Mutations in a minibinder against the lipoprotein Blc

The target is the bacterial outer membrane lipoprotein Blc.

Target sequence: MMNKTNLKLRKLTIALCAALLSGCATTKLPDIKPVPNVELSRFMGSWYVIGVIPTYIEKEAYNSVESYKLDADGTIATTFTFNKGAFEGPVKTYTPRGFVVENTNNAEWGMRFIWPIKAEYKIAYLSADYGQTIIARNARDYVWIMARTPVIADSEYKTLTDYVAGLGYDISKLQKVPQQSLNDRNKAKGK

Starting binder: QELRVSLDESGLMLIIEADGEKFIIPLNADPDDVENLLRFVLDEYFDQNEPEEWDEELIEALFSAKEQAKELVRERLAAEAAAQ

Co-folded model of the target and the binder:
């Protein structure tokens, strides 16, 4: 339990760290424009993460999958899973809840991992067939390239990484996520 | 506004409760998983709120929940090691 003196010191430390981070950020980057409209029912289901600039949570992630289900109250039940460190690594599971931001035509959500804080979630790209998407953030700190299949053609991946670069990201930080093919996953389940 | 941190009956799941909801982290997670989750959540809060808007009690609760959760995970891991 922090006493009053330690709380004041922590508040001053927090304020200093926030000011330093703001001073280091490129404050001139424009807000990312999300896609003009998303049909939520078509967006639901499973998405394989193909490329990422990762959060602290998903360092060393293998087989990353984000699955979405629209609940009756209009919020989005999310399941985010991956194997840590290796394909056979321990499974990590997170279940944030998505809240669609009003007047964004479903293209922006707040992702709540722990009440009351909602993380920015902008759908910056969505292919016409709902087969590929890019989730981005105004700060250009994290990005997710996702597809309905765990493997996509190299030329498709190149196009998506070029799109991420066009949004103003430093793509030298972009990592391909190791994904087992559906065939290899079926063999593993058979064993 | 209070974040409550506990273990489930089996001692295998870390539970963080807020606003009547439960956020569950398996204790096969290491203390770094707890640190990284709460750090990400706090970073989001500071990105969205200017210092003059900060809710001091919420910030204190999140830091306290982080330290409590890390200690529970460490205690569980130490207990497992001693039982082997």
């Amino acid at each position: 339990m922090m006493n009053k003196t330690n709380l004041k010191l922590r508040k001053l430390t927090i304020a200093l760290c926030a000011a330093l981070l703001s001073g280091c950020a490129t404050t001139k980057l424009p807000d990312i424009k999300p896609v003009p409209n998303v049909e939520l029912s078509r967006f639901m289901g499973s998405w394989y993460v193909i490329g990422v600039i990762p959060t602290y949570i998903e360092k060393e992630a293998y087989n990353s999958v984000e699955s979405y289900k629209l609940d009756a109250d209009g919020t989005i039940a999310t399941t985010f899973t991956f194997n840590k460190g290796a394909f056979e690594g321990p499974v990590k599971t997170y279940t944030p809840r998505g809240f669609v931001v009003e007047n964004t035509n479903n293209a922006e959500w707040g992702m709540r991992f722990i009440w009351p804080i909602k993380a920015e979630y902008k759908i910056a790209y969505l292919s016409a067939d709902y087969g590929q998407t890019i989730i981005a953030r105004n700060a250009r700190d994290y990005v997710w390239i996702m597809a309905r299949t765990p493997v996509i053609a190299d030329s498709e991946y190149k196009t998506l990484t070029d799109y991420v670069a066009g949004l103003g990201y430093d793509i030298s930080k972009l990592q391909k996520v190791p994904q087992q093919s559906l065939n290899d996953r079926n063999k593993a389940k058979g064993k | 506004q209070e974040l409550r941190v506990s273990l489930d009956e089996s001692g295998l799941m870390l539970i963080i409760e807020a606003d009547g909801e439960k956020f569950i982290i398996p204790l096969n997670a290491d203390p770094d998983d707890v640190e990284n989750l709460l750090r990400f959540v706090l970073d989001e809060y500071f990105d969205q709120n200017e210092p003059e808007e900060w809710d001091e009690e919420l910030i204190e609760a999140l830091f306290s929940a982080k330290e409590q959760a890390k200690e529970l995970v460490r205690e569980r891991l130490a207990a497992e090691a001693a039982a082997q």

All structures and binding outcomes here are predictions from a modelled interface, not measurements.

1. Does Q48F make this binder stickier to the target? No, it is predicted to be far less sticky. Binder Q48, in helix 1, hydrogen-bonds to the backbone of target K118. Phenylalanine cannot make that side-chain bond, which may be why the variant finds no reliable binding position. The starting binder remains the parent sequence, the best so far and the basis of the next trial.

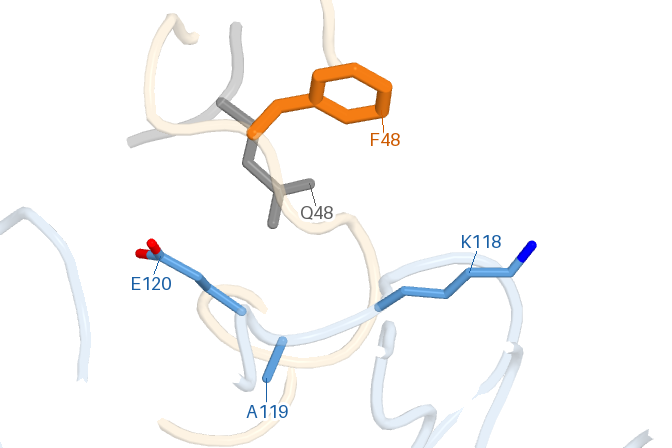
Q48F is overlaid on the parent's pose near target K118, A119 and E120, with the old side chain gray, the new one orange and target residues blue. Here and below, any dashes link polar atoms that lie close in one sampled model; the text counts only contacts that most of the models share.

2. How does N36F affect the thermodynamic favourability of binding? Predicted favourability falls sharply, and the mutation is dropped. Binder N36, in helix 1, lies against target Y56 and I57 and hydrogen-bonds to the Y56 backbone. With phenylalanine, no convincing complex forms, suggesting that this spot suits a small polar group better than a ring.

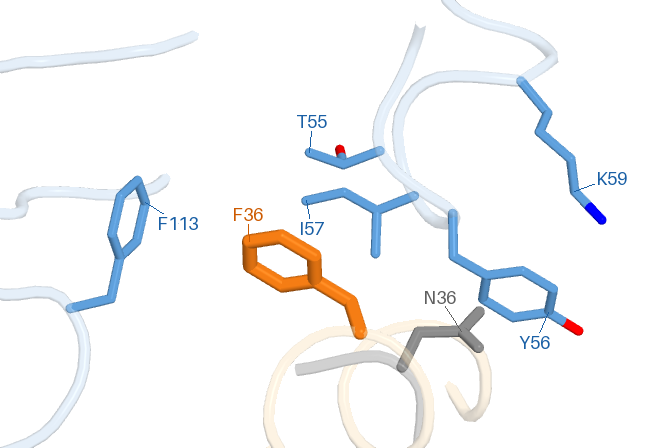
N36F is shown with target T55, Y56, I57, K59 and F113.

3. So if we introduce E60Y, does binding go down? No, it is predicted to hold steady. In helix 2, binder E60 rests on target L7, whereas tyrosine rests on target R10. Binder F63 also gains a contact with target C17, while binder W54 loses one with target A15. The exchanges appear to cancel, and the parent sequence stays.

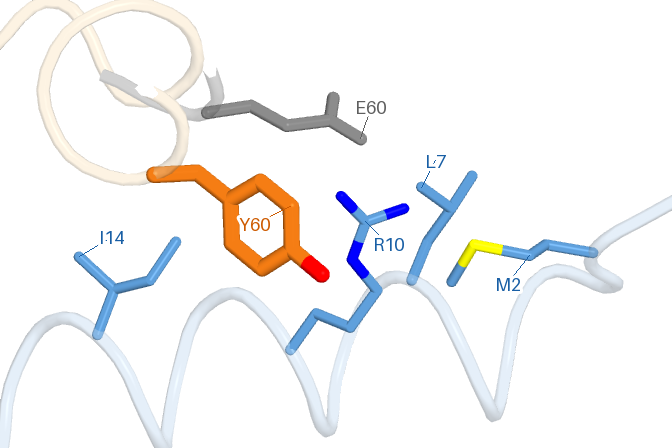
E60Y is shown with target M2, L7, R10 and I14.

4. Does L62F make the binder stickier? No, it is modelled as far less sticky, so leucine stays. Binder L62, in helix 2, only grazes target I117, yet the variant cannot be placed with confidence. So slight a contact does not explain the loss; the ring may disturb the binder's own packing.

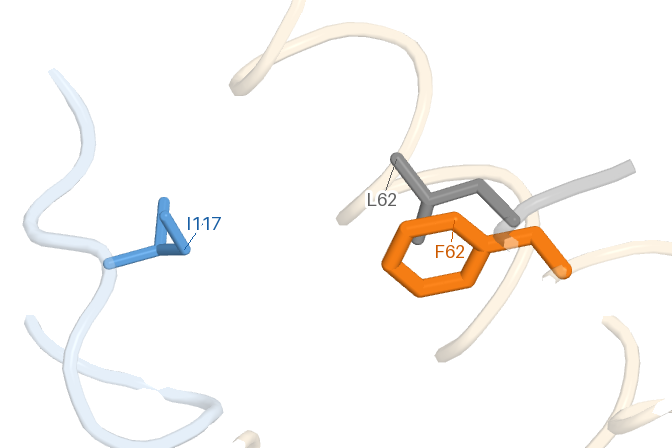
L62F is shown with target I117.

5. What does D33E do to the favourability of binding? Computed favourability drops steeply, and the mutation is set aside. Binder D33, in helix 1, forms salt bridges with target K84 and K92. Glutamate keeps the charge but yields no dependable pose. Its extra carbon may put that charge in an awkward place.

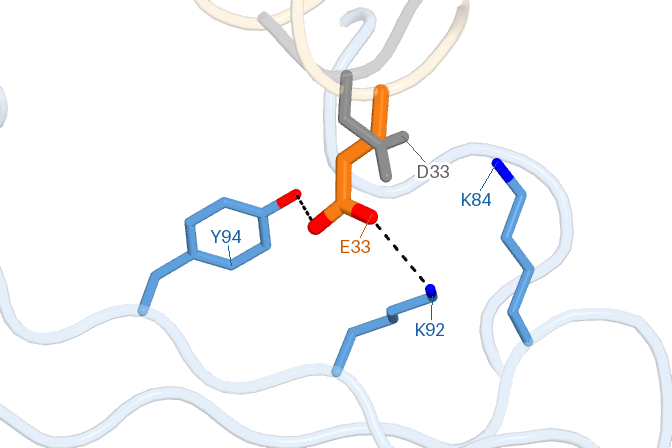
D33E is shown with target K84, K92 and Y94.

6. If we introduce E44W, does binding go down? Yes, predicted binding drops a long way, so glutamate stays. Binder E44, in helix 1, touches target A119, hydrogen-bonds to the backbone of target E120 and forms a salt bridge with target R137. Tryptophan would remove a possible repulsion from target D141, but the variant has no credible binding position. Its bulk and the lost polar bonds probably outweigh any relief.

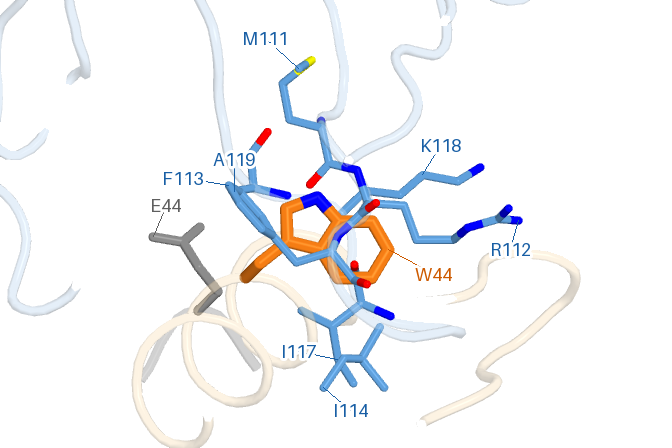
E44W is overlaid on the parent's pose near target residues including F113, I117, K118 and A119.

7. Does V41W make the binder stickier? No, it is predicted to be less sticky, and valine is retained. Binder V41, in helix 1, sits against target I114 and I117, while tryptophan keeps only I114 and the binder shifts. Binder L38 loses target I114, binder F40 loses target A119, and binder E44 loses its bond to the target E120 backbone. The larger side chain seems to pry its neighbours away.

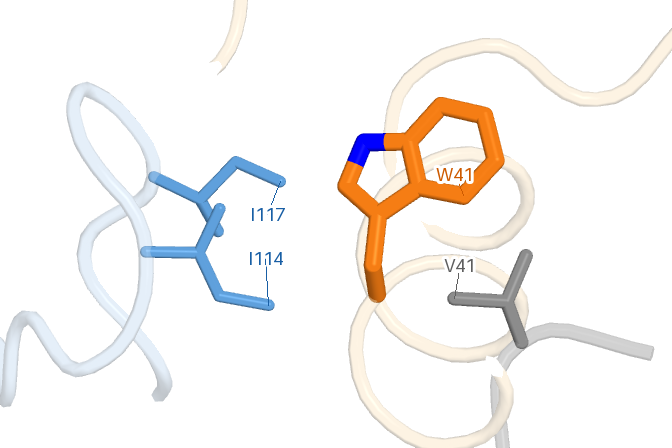
V41W is shown with target I114 and I117, with the old binder overlaid on the new pose.

8. How is the favourability of binding affected by L27K? It goes up in the prediction, and L27K joins the parent sequence. Neither leucine nor lysine at this strand 3 position touches the target steadily, but the backbone of binder N28 gains a hydrogen bond to target K92. The benefit may be indirect, through how the end of the strand settles.

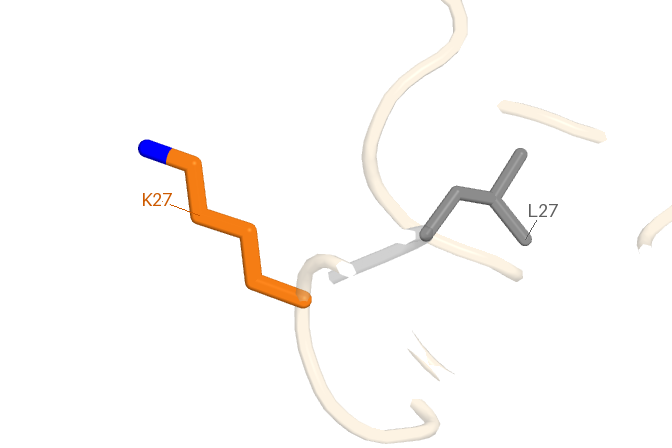
L27K is shown with the old binder overlaid on the new pose and no target residue near enough to draw.

9. So if we introduce A18P, does binding go down? Yes, modelled binding drops sharply, and alanine stays. Binder A18, in strand 2, lies against target W115, and with proline no trustworthy complex emerges. Proline lacks a backbone NH and restricts backbone shape, so it may distort the strand here.

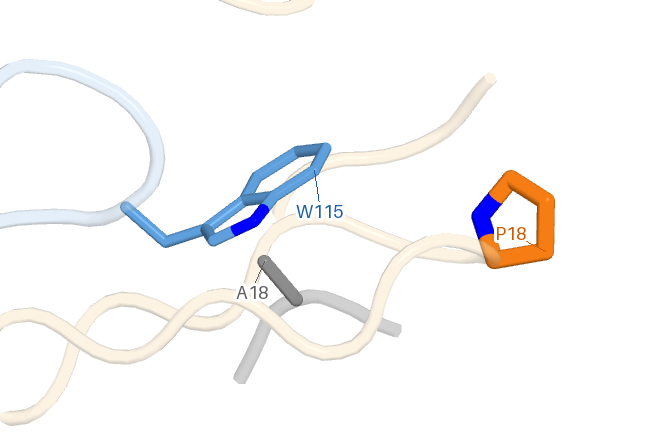
A18P is overlaid on the parent's pose beside target W115.

10. Does R39K make the binder stickier? No, it is predicted to be about equally sticky, so arginine stays. Both side chains reach from helix 1 to lie on target Y56, and either long, positive residue seems adequate. Nearby, target I57 gains a contact with binder N36 and loses one with binder F40.

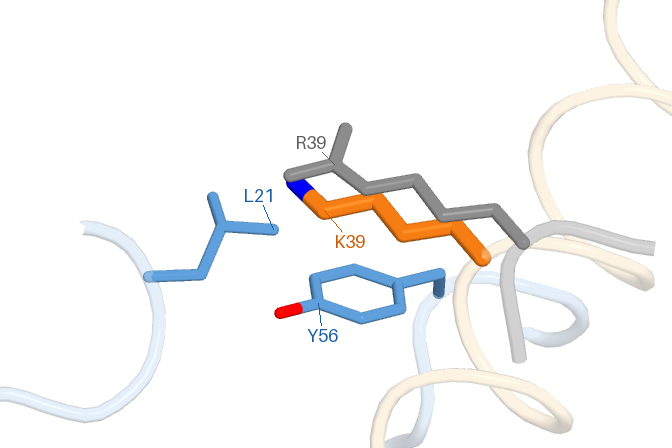
R39K is shown with target L21 and Y56.

11. How does P26V affect the favourability of binding? Computed favourability rises, and P26V is carried forward. Binder P26, in strand 3, touches target T93 and Y94, while valine touches only Y94. However, binder K27 now pairs its backbone with that of target T93, and binder D30 gains salt bridges to target K84 and K92, although binder D19 loses target W115. Valine favours extended strands and may help this one align with the target's.

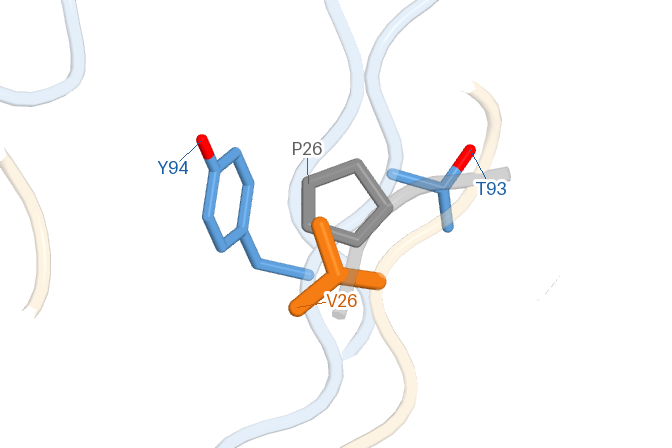
P26V is shown with target T93 and Y94.

12. If we introduce I16L, does binding go down? No, it is predicted to go up, and I16L enters the parent sequence. Binder I16, in strand 2, presses on target I114, whereas leucine only brushes target I114 and W115. These lighter contacts do not explain the gain.

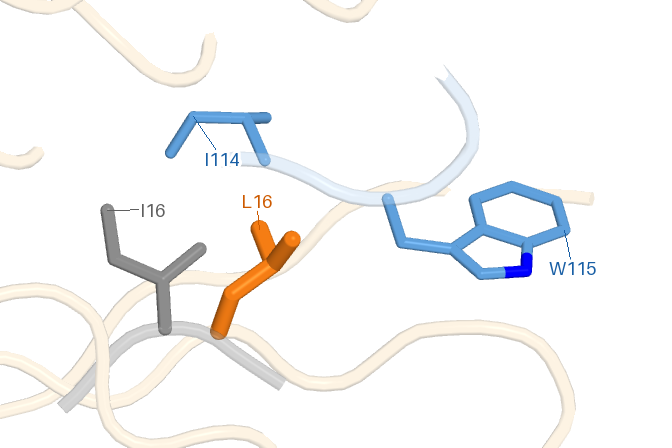
I16L is shown with target I114 and W115.

13. Does E56Y make the binder stickier? No, modelled stickiness is about the same, and glutamate stays. Binder E56, in helix 2, lies against target K11 and forms a salt bridge with it, while tyrosine hardly reaches that lysine. The bridge apparently adds little, as is common for charge pairs exposed to water.

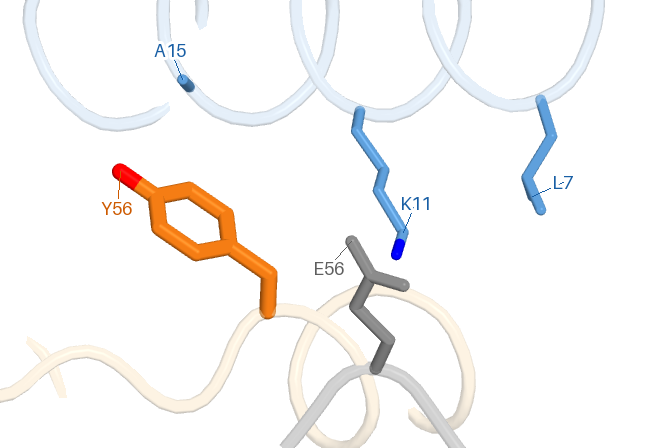
E56Y is shown with target L7, K11 and A15.

14. What does L37K do to the favourability of binding? Predicted favourability falls steeply, so leucine is kept. Binder L37, in helix 1, nestles among target I57, Y94, F113 and I114. The lysine variant has no reliable pose, probably because burying a charge among these largely nonpolar side chains is costly.

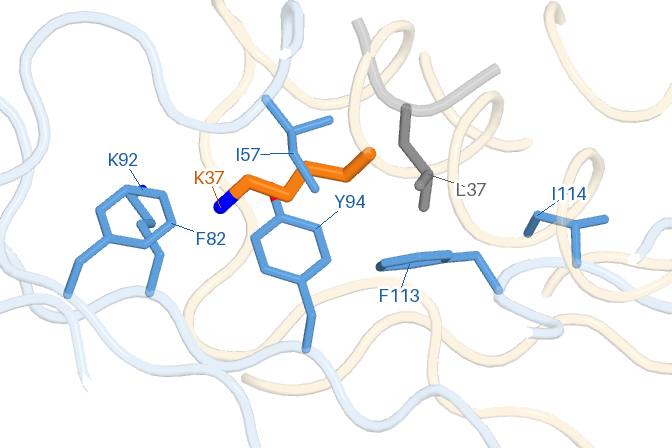
L37K is overlaid on the parent's pose among target residues including I57, Y94, F113 and I114.

15. So if we introduce D33M, does binding go down? No, computed binding holds steady, and aspartate stays. Methionine gives up the salt bridges to target K84 and K92 but lies against both and against target Y94, to which its backbone also hydrogen-bonds. Binder I25 gains backbone hydrogen bonds with target T95, and binder N28 touches target K92. These gains may offset the lost bridges, so the charge looks dispensable here. Comparison with D33E needs care, since that trial's parent sequence lacked the bridges from binder D30.

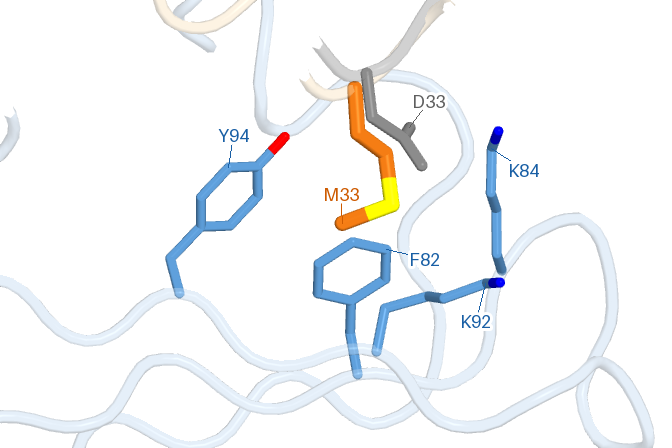
D33M is shown with target F82, K84, K92 and Y94.

16. Does I24P make the binder stickier? Yes, it is predicted to be stickier, and I24P joins the parent sequence. This strand 3 position keeps its backbone hydrogen bond to target T95, and the backbone of binder I25 now bonds to T95 too. Proline may hold the strand in a shape suited to pairing. The same new bonds appear with D33M without a net gain, so they may not be the whole explanation.

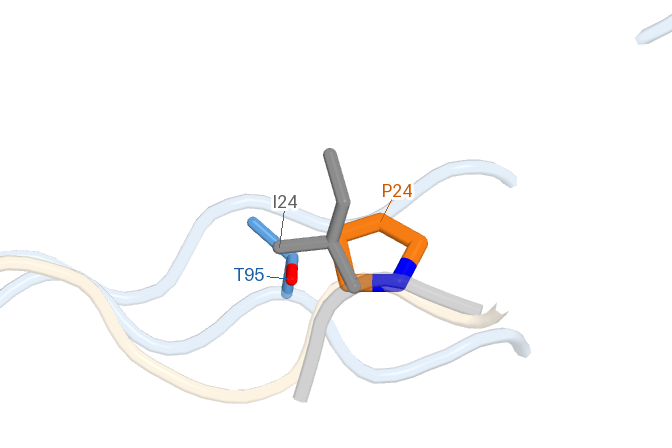
I24P is shown with target T95.

17. How is the favourability of binding affected by P51Y? It is essentially unaffected in the prediction, and proline stays. Binder P51, in a loop, touches target I14 and A15. Tyrosine instead meets target K11, L12 and A15 and hydrogen-bonds to the L12 backbone. The new contacts may merely compensate for losing target I14 and proline's rigidity.

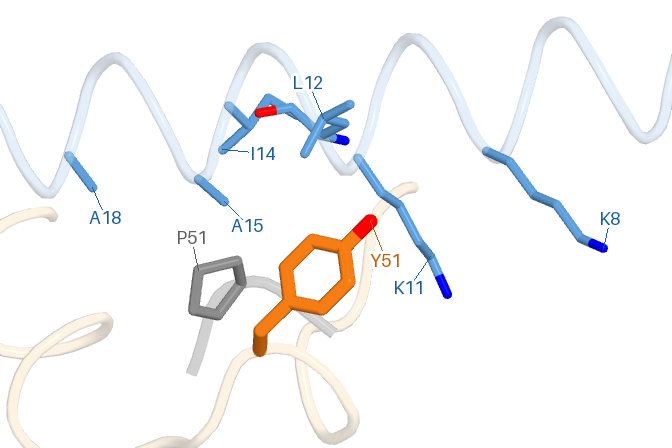
P51Y is shown with target residues including K11, L12, I14 and A15.

The best design in the series carries I16L/I24P/P26V/L27K and is predicted to bind far better than the starting binder.

Final sequence: QELRVSLDESGLMLILEADGEKFPIVKNADPDDVENLLRFVLDEYFDQNEPEEWDEELIEALFSAKEQAKELVRERLAAEAAAQ

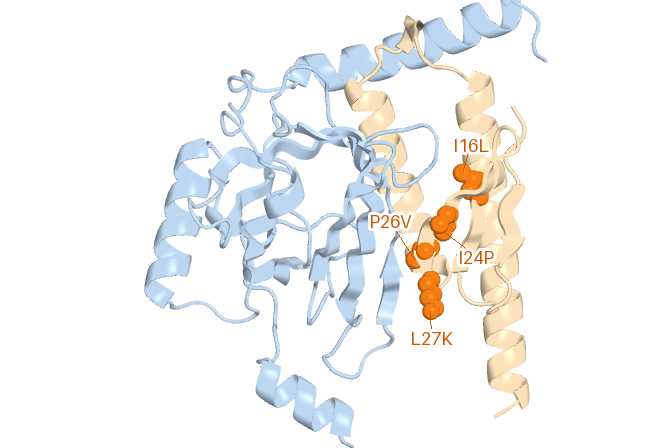
The whole final complex shows the target in pale blue and the binder in pale orange, with side chains that differ from the start as orange spheres.

Against this target, the predictions favour a binder whose helix 1 has a closely fitted nonpolar centre. Binder L37, F40 and V41 cover the target patch around I57, F113, I114 and I117. Around them, polar side chains are preferred to large rings: binder N36 beside target Y56, binder E44 at target R137 and the E120 backbone, and binder Q48 at the target K118 backbone.

The predictions also favour a strand 3 that pairs with the backbone of target T93 and T95, with proline, valine and lysine at binder positions 24, 26 and 27. In strand 2, leucine at 16 and alanine at 18 are the preferred neighbours of target I114 and W115. The mutations tried at binder positions 39, 51, 56 and 60 make little predicted difference, as does methionine at 33. The changes to avoid in the binder are the large aromatics tried at 36, 41, 44, 48 and 62, lysine at 37, glutamate at 33 and proline at 18.